An arginine on a strand of the target, with a phenylalanine and a tyrosine close by, gives this site its character: a positive charge set among aromatic rings. The target was a YHS domain-containing (seleno)protein from Paracoccus sp., and the binder was a nanobody. The structures and the outcomes alike were computed, not measured; each sequence change was judged by how favorably a structure prediction model rated the resulting interface.

Target sequence: MSTPASQAAAMPRPISRPALAFAFSAVTTCLAGAAAAQDWALEGYDPVGFQDQGRAVPGRADIHTMWKGNLWLFANDQHRLAFESNPRAYVPGFDGLCPVALSDGREEKGDPRFFVVIGDRLYLTRSDSARHTLMSTPRDVLNDARRHFAATGH
Starting nanobody: QVQLQESGGGLVQAGGSLRLSCAASGTIFRRNLFGWYRQAPGKERELVASIISNGVTYYADSVKGRFTISRDNAKNTVYLQMNSLKPEDTAVYYCAVFEAVGPGSDEVIDYWGQGTQVTVSS

A model of the two together, with the target as the first chain:
């Protein structure tokens, strides 16, 4: 597409759509595509932010580290350094599996938006309903989850 | 050993307010989850509200907007401010705390208070 034609763009739009873009935007598009293909730990939420700030804080793709085969993102360099110095202080319990599902013998990934912190350990539940269940009977749920998690060789 | 003492319950008219307190003794107030639970006659105990050591709170849907949980770490005390009370809020209210057996452990122990009665009359 050469220079002039975009004025007829006239049409659609969207061109933006398109075009979107994508020449320099192609670099962006390539990066976006690559990012969409990545399997970020915690769906890209900053693991330190849950305990440090008490909420699910998005990490930045340009502030990251590899740990145990997963890409971990951070909101700032201070959080990245804290994680790198002691990753086990910040990773979720049960490898990020929902403790409520585990307590029923099912391995289902938790959702960082439905987190709970108990005893300095982050837990991710699969839904708000599961979070309610965990918080209603934390001892029973976590003890049952521990038994199932250990039984599957984790 | 941890002991929890609830106070502030009583009889109140519908629409009224009460403030419950839960004073903790012993070494528990560092990295834990406090919760208020309630049990009405013939019903199972249910979660009302909870607060973790960093201040994050959670509320049962039935009390959202009416109840507020808070904690005073210096006094080892957790509060439940109950506003716009309804007869269905009538129950024994229990304070509980949940903490890990040790650092990094997924084993949790709990401690419970003896409960305080809240009665909301029509």
């Amino acid at each position: 597409m050469s220079t002039p034609a975009s004025q007829a763009a006239a049409m659609p739009r969207p061109i933006s759509r398109p075009a979107l873009a994508f020449a320099f935007s192609a670099v962006t598009t390539c990066l976006a595509g690559a990012a969409a293909a990545q399997d970020w730990a915690l769906e890209g939420y900053d693991p330190v932010g849950f305990q440090d700030q008490g909420r699910a804080v998005p990490g930045r793709a340009d502030i990251h580290t590899m740990w145990k085969g997963n890409l971990w993102l951070f909101a700032n360099d201070q959080h990245r350094l804290a994680f790198e110095s002691n990753p086990r202080a910040y990773v979720p319990g049960f490898d990020g599996l929902c403790p409520v599902a585990l307590s029923d013998g099912r391995e289902e990934k938790g959702d960082p938006r439905f987190f709970v912190v108990i005893g300095d350990r982050l837990y991710l539940t699969r839904s708000d309903s599961a979070r309610h269940t965990l918080m209603s009977t934390p001892r029973d749920v976590l003890n049952d989850a521990r038994r199932h998690f250990a039984a599957t060789g984790h | 050993q941890v002991q929890l003492q609830e106070s502030g319950g009583g009889l109140v008219q519908a629409g009224g307010s009460l403030r419950l307190s839960c004073a903790a003794s012993g070494t528990i107030f560092r990295r834990n989850l406090f919760g208020w639970y309630r049990q009405a006659p013939g019903k199972e105990r249910e979660l009302v509200a909870s607060i973790i050591s960093n201040g994050v709170t959670y509320y049962a849907d039935s009390v959202k907007g009416r109840f507020t949980i808070s904690r005073d770490n210096a006094k080892n005390t957790v509060y439940l401010q109950m506003n716009s009370l309804k007869p269905e809020d009538t129950a024994v209210y229990y304070c509980a705390v949940f903490e890990a057996v040790g650092p990094g452990s997924d084993e949790v122990i709990d401690y419970w208070g003896q409960g305080t009665q809240v009665t909301v009359s029509s």

Residues are numbered sequentially along each chain, not by an antibody scheme. The arginine is the target's Arg121, with Phe94 and Tyr123 as neighbors. In the starting model, Asp106 in the binder's CDR3 formed a salt bridge with Arg121 and a hydrogen bond with Tyr123. Nearby, Leu33 in CDR1 packed on the target's Ile118, CDR2 lay near its Met135 helix, and Asp110 in CDR3 paired with its Arg139.

The first candidate carried two CDR3 substitutions, histidine in place of Phe98 and phenylalanine in place of Asp106. It was predicted to bind worse, so the starting design remained the current lead. His98 still packed on the target's Pro138, as Phe98 had. Phe106 packed on Gly93, Phe94, Arg121 and Tyr123 but gave up the salt bridge and the hydrogen bond. Losing a negative charge beside an arginine probably hurt, though the two changes were not separated.

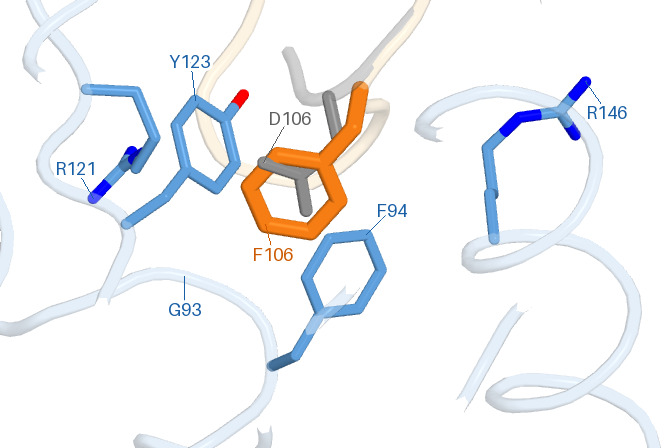
Phenylalanine in place of Asp106, near target residues Gly93, Phe94, Arg121, Tyr123 and Arg146; the old side chain is gray, the new one orange and the target blue. Only one of the repeated predictions is pictured each time, with dashes for its possible hydrogen bonds; only those that persist from model to model count as bonds in the text.

The second candidate put proline in place of Phe98 and threonine in place of Asp106. The modelled interaction became far weaker, and the lead stayed as it was. The model settled on no reliable placement for this pair, so there were no new contacts to interpret and no way to divide the blame.

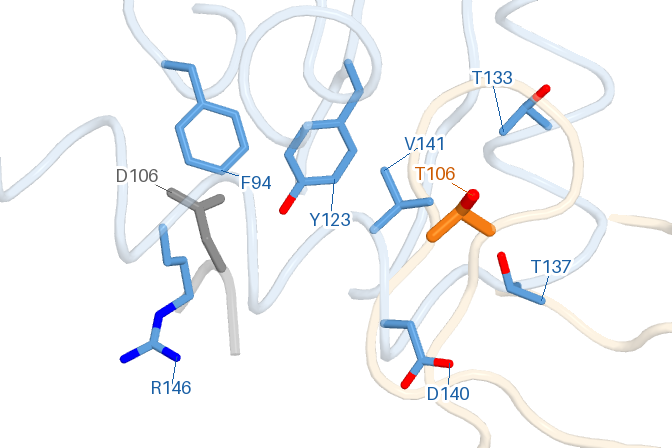
Threonine in place of Asp106, laid onto the earlier design's pose, near target residues Phe94, Tyr123, Thr133, Thr137, Asp140, Val141 and Arg146.

Next came a single CDR1 substitution, valine in place of Leu33. This candidate was predicted to bind worse and was not kept. Val33 still packed on Ile118, but contacts elsewhere disappeared: Leu47 with His132, Ile52 with Val117, and the Asn54 side chain with the backbone of Phe50. The shorter side chain may have filled this nonpolar patch less well.

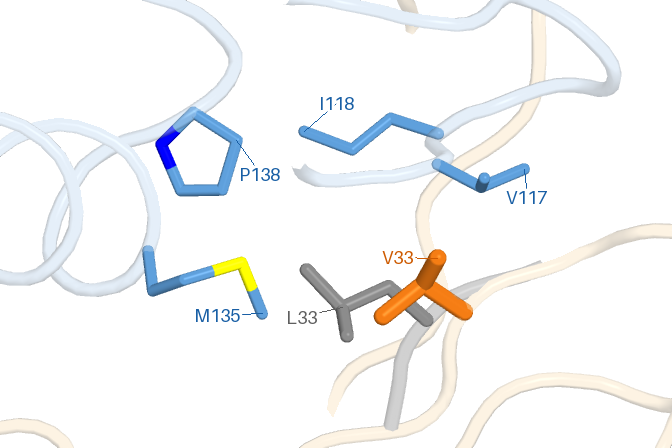
Valine in place of Leu33, near target residues Val117, Ile118, Met135 and Pro138.

The fourth candidate combined valine in place of Phe98 with tyrosine in place of Asp110, both in CDR3. The modelled interaction got stronger, and this design became the current lead. Val98 kept the contact with Pro138. Tyr110 lost the salt bridge with Arg139 but still packed on it, as an aromatic ring can do against an arginine. The whole pose shifted as well, with Leu33 now also reaching Pro138, so the gain belongs to the pair.

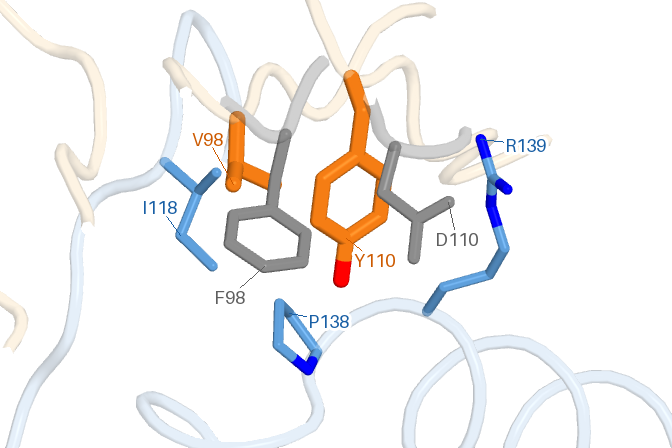
Valine in place of Phe98 and tyrosine in place of Asp110, near target residues Ile118, Pro138 and Arg139.

On this new lead, glutamine took the place of Tyr58 in CDR2 and tyrosine the place of Ala100 in CDR3. The candidate was predicted to bind far worse and was dropped. Gln58 kept its packing on His132 and Met135 and gained a hydrogen bond with Ser136. Ala100 had packed on Ile118, Arg121 and Tyr123, whereas Tyr100 touched only Leu142. A bulky ring may not have fitted where alanine did, but the pair leaves that unproven.

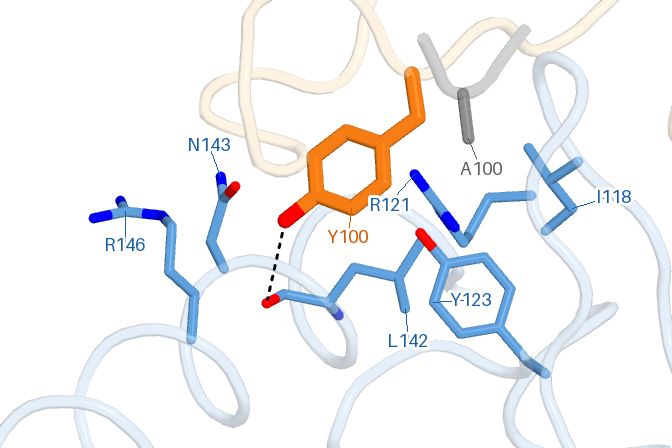
Tyrosine in place of Ala100, near target residues Ile118, Arg121, Tyr123, Leu142, Asn143 and Arg146.

Serine in place of Gly102 and alanine in place of Asp106 followed, both in CDR3. The modelled interaction weakened, and the lead did not change. Gly102 had made only slight contact with Arg121, and Ser102 made none that held. Ala106 still packed on Phe94, but the salt bridge with Arg121 and the hydrogen bond with Tyr123 were gone. The missing charge is the likelier cause, though not an isolated one.

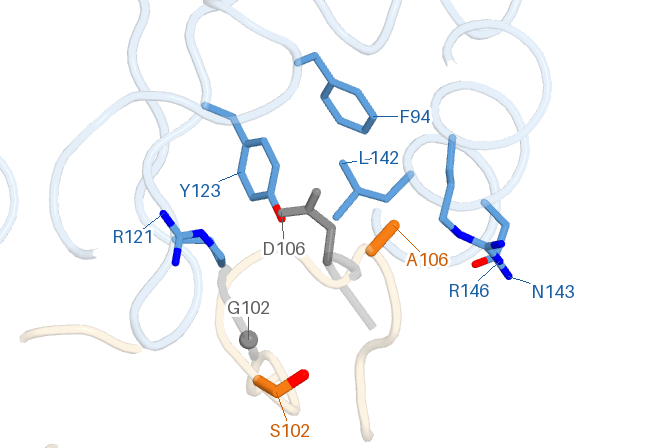
Alanine in place of Asp106 and serine in place of Gly102, near target residues Phe94, Arg121, Tyr123, Leu142, Asn143 and Arg146.

Another candidate placed leucine at Asn32 in CDR1 and tyrosine at Ile52 in CDR2. It was predicted to bind far worse and was set aside. In the lead, the Asn32 side chain hydrogen-bonded to the backbone of Gly119, while Ile52 packed on Val116 and Met135. The model gave no dependable pose for the variant, so its contacts cannot explain the drop.

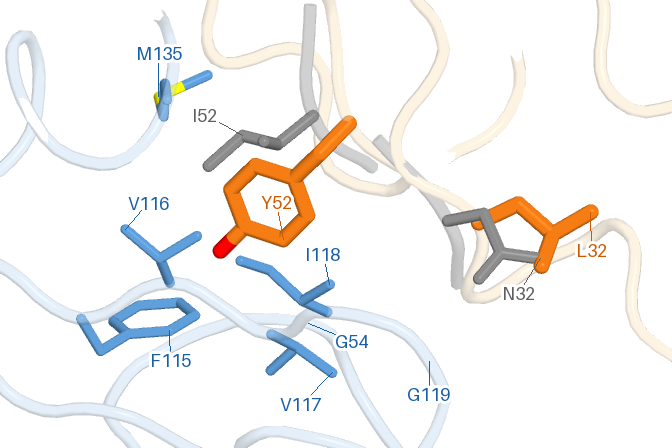
Tyrosine in place of Ile52 and leucine in place of Asn32, near target residues Gly54, Phe115, Val116, Val117, Ile118, Gly119 and Met135.

Position 32 was then tested alone, with glutamine in place of Asn32. The predicted binding was essentially unchanged, and the lead was retained. Gln32 made only a light contact with Gly119, and Arg31 lost its salt bridge with Asp120, while Glu99 newly packed on Gly119. These shifts may have offset one another.

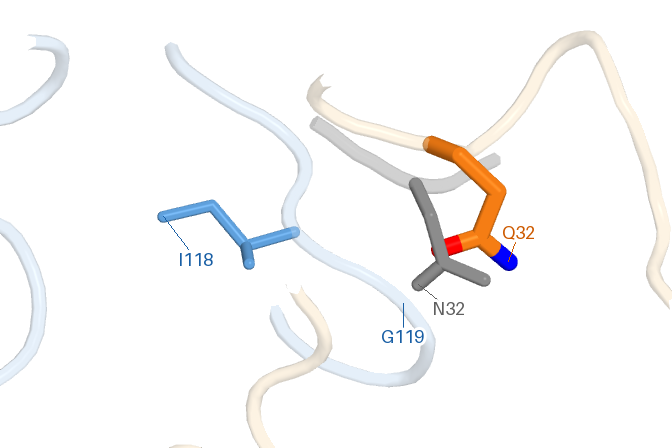
Glutamine in place of Asn32, near target residues Ile118 and Gly119.

Valine in place of Leu33 was tried again, now on the improved background. This time the modelled interaction became far weaker, and the substitution was rejected. Leu33 had come to pack on Ile118, Met135 and Pro138; Val33 kept only Ile118. The smaller side chain presumably had more to lose in this pose.

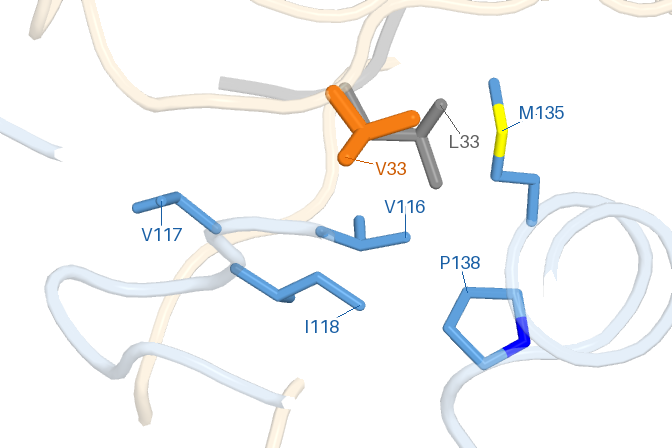
Valine in place of Leu33 on the newer lead, near target residues Val116, Val117, Ile118, Met135 and Pro138.

Two further CDR3 substitutions were glutamate in place of Asp106 and threonine in place of Val108. Together they were predicted to bind worse, leaving the lead in place. Glu106 kept the negative charge, yet it lost Arg121, Tyr123 and Phe94 and only lightly met Arg146. Thr108 still packed on Arg139 and Leu142 but lost its backbone hydrogen bond to Arg139. The longer acid may have fitted poorly, though Thr108 could have contributed.

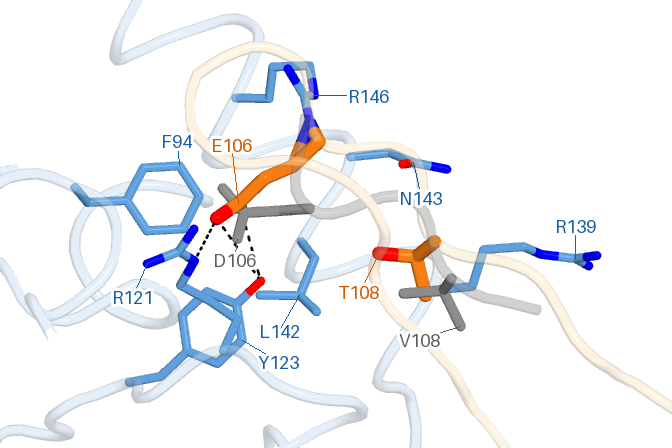
Glutamate in place of Asp106 and threonine in place of Val108, near target residues Phe94, Arg121, Tyr123, Arg139, Leu142, Asn143 and Arg146.

At position 33 the next substitution was methionine in place of Leu33. The candidate was predicted to bind better and became the current lead. Met33 packed on Ile118 and Met135 but no longer on Pro138, so the contacts alone do not account for the gain. A long, flexible, nonpolar side chain may simply suit this patch.

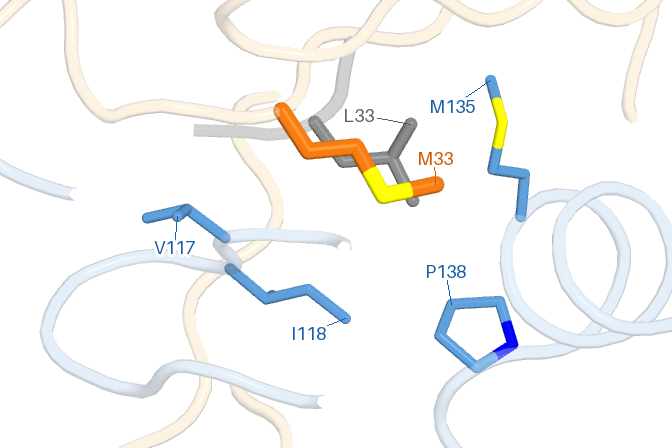
Methionine in place of Leu33, near target residues Val117, Ile118, Met135 and Pro138.

Glutamate in place of Asn54, in CDR2, came next. The modelled interaction grew far weaker, and the lead stood. Asn54 had packed on Phe115; Glu54 held no steady contact. Arg31 also lost its salt bridge with Asp120, and Thr57 its backbone hydrogen bond to His132. A longer, charged side chain was probably a poor partner for the phenylalanine.

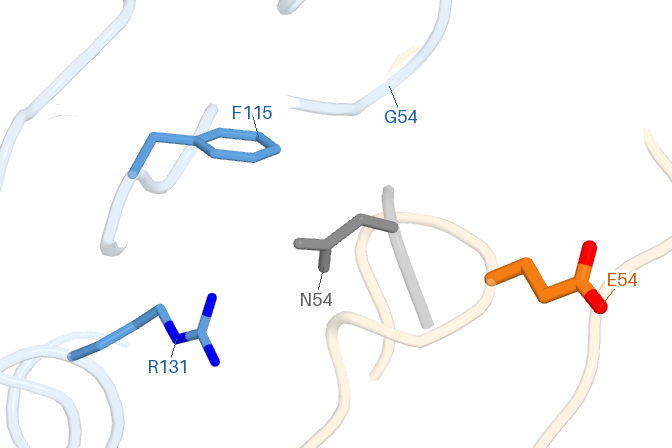
Glutamate in place of Asn54, near target residues Gly54, Phe115 and Arg131.

Lysine in place of Tyr110 then tested the CDR3 position facing Arg139. It was predicted to bind far worse and was discarded. Where Tyr110 had packed on Arg139, Lys110 brought a second positive charge close to it, and the binder adopted a different pose. Repulsion between like charges is the plain inference.

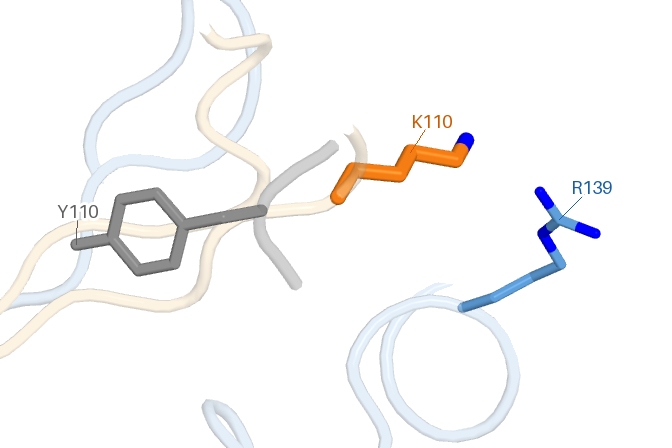
Lysine in place of Tyr110, with the old binder laid onto the new pose, near target residue Arg139.

In CDR2, leucine replaced Val56. The modelled interaction was weaker, so valine stayed. Leu56 packed on Arg131 and Met135 just as Val56 had, but neighboring Thr57 lost its backbone hydrogen bond to His132. The extra bulk may have disturbed the loop slightly.

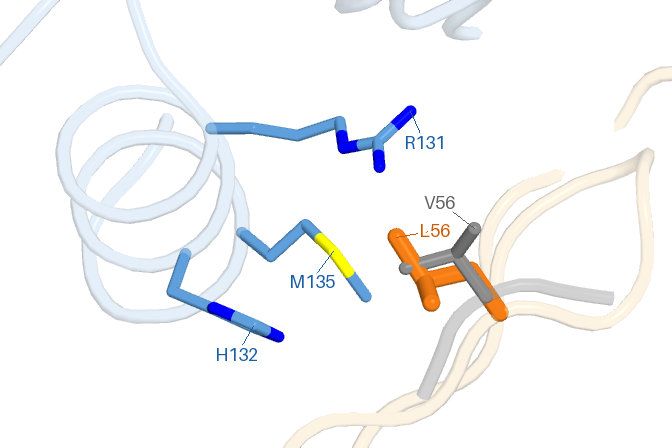
Leucine in place of Val56, near target residues Arg131, His132 and Met135.

A double candidate paired aspartate in place of Asn54 with threonine in place of Asp106. It was predicted to bind far worse and was not adopted. Asp54 kept Phe115 and added a salt bridge with Arg131. Thr106, however, lost the salt bridge with Arg121 and the hydrogen bond with Tyr123, a likely but unisolated cause.

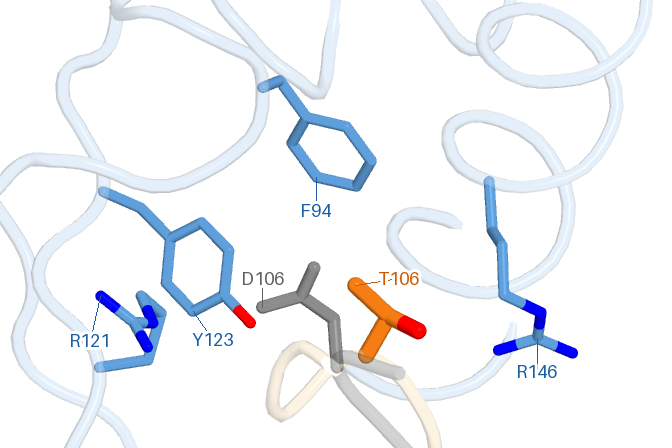
Threonine in place of Asp106 in the double candidate, near target residues Phe94, Arg121, Tyr123 and Arg146.

Threonine in place of Asp106 was also modelled alone. Again the interaction was far weaker, and the lead was kept. Thr106 retained its backbone hydrogen bond to Arg146 but lost Phe94, Tyr123 and the salt bridge with Arg121. An uncharged side chain evidently could not replace the acid here, and this change alone was enough for a large predicted loss.

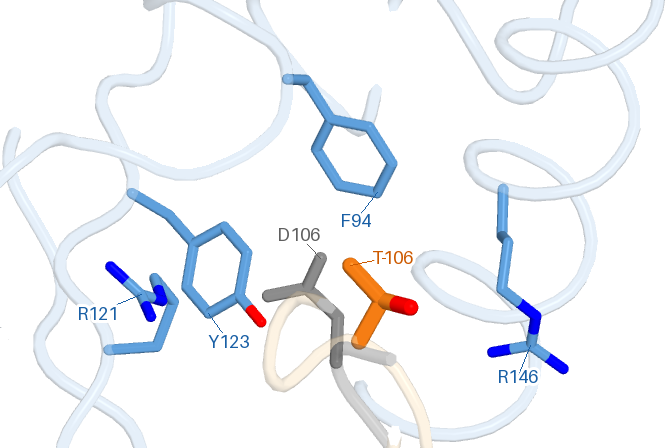
Threonine in place of Asp106 as a single substitution, near target residues Phe94, Arg121, Tyr123 and Arg146.

The overall best was therefore the lead carrying Met33, Val98 and Tyr110, predicted to bind far better than the starting design.

Best design: QVQLQESGGGLVQAGGSLRLSCAASGTIFRRNMFGWYRQAPGKERELVASIISNGVTYYADSVKGRFTISRDNAKNTVYLQMNSLKPEDTAVYYCAVVEAVGPGSDEVIYYWGQGTQVTVSS

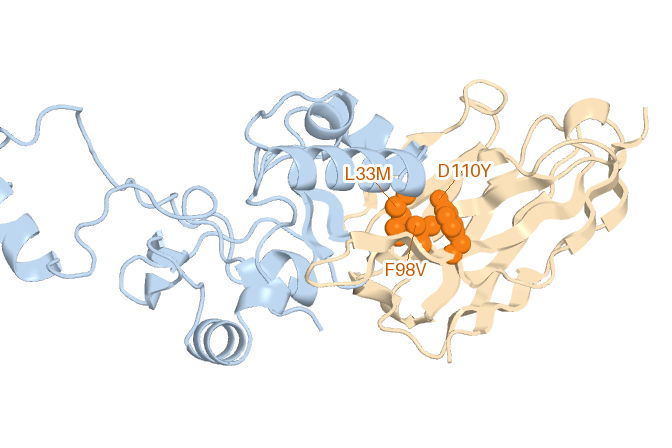
The whole complex, with the target pale blue, the binder pale orange and the side chains that differ from the start shown as orange spheres.

The predictions favored, above all, an aspartate at binder position 106, facing the target's Arg121 and Tyr123. Threonine alone cost a great deal there; phenylalanine, alanine and glutamate also fared worse, though each came with another change. Position 33 called for a long nonpolar side chain against Ile118 and Met135, with methionine ahead of leucine and leucine ahead of valine. At position 110, tyrosine suited Arg139 and lysine was to be avoided; tyrosine's advantage over aspartate was seen only alongside Val98, so valine's own merit remains open. In CDR2, Asn54 was better than glutamate beside Phe115, while aspartate was never tested alone, and Val56 was better than the bulkier leucine. Position 32 tolerated asparagine or glutamine equally. Keeping Ala100 small, and keeping Ile52, Tyr58 and Val108, was the cautious choice, since their replacements were tried only in pairs.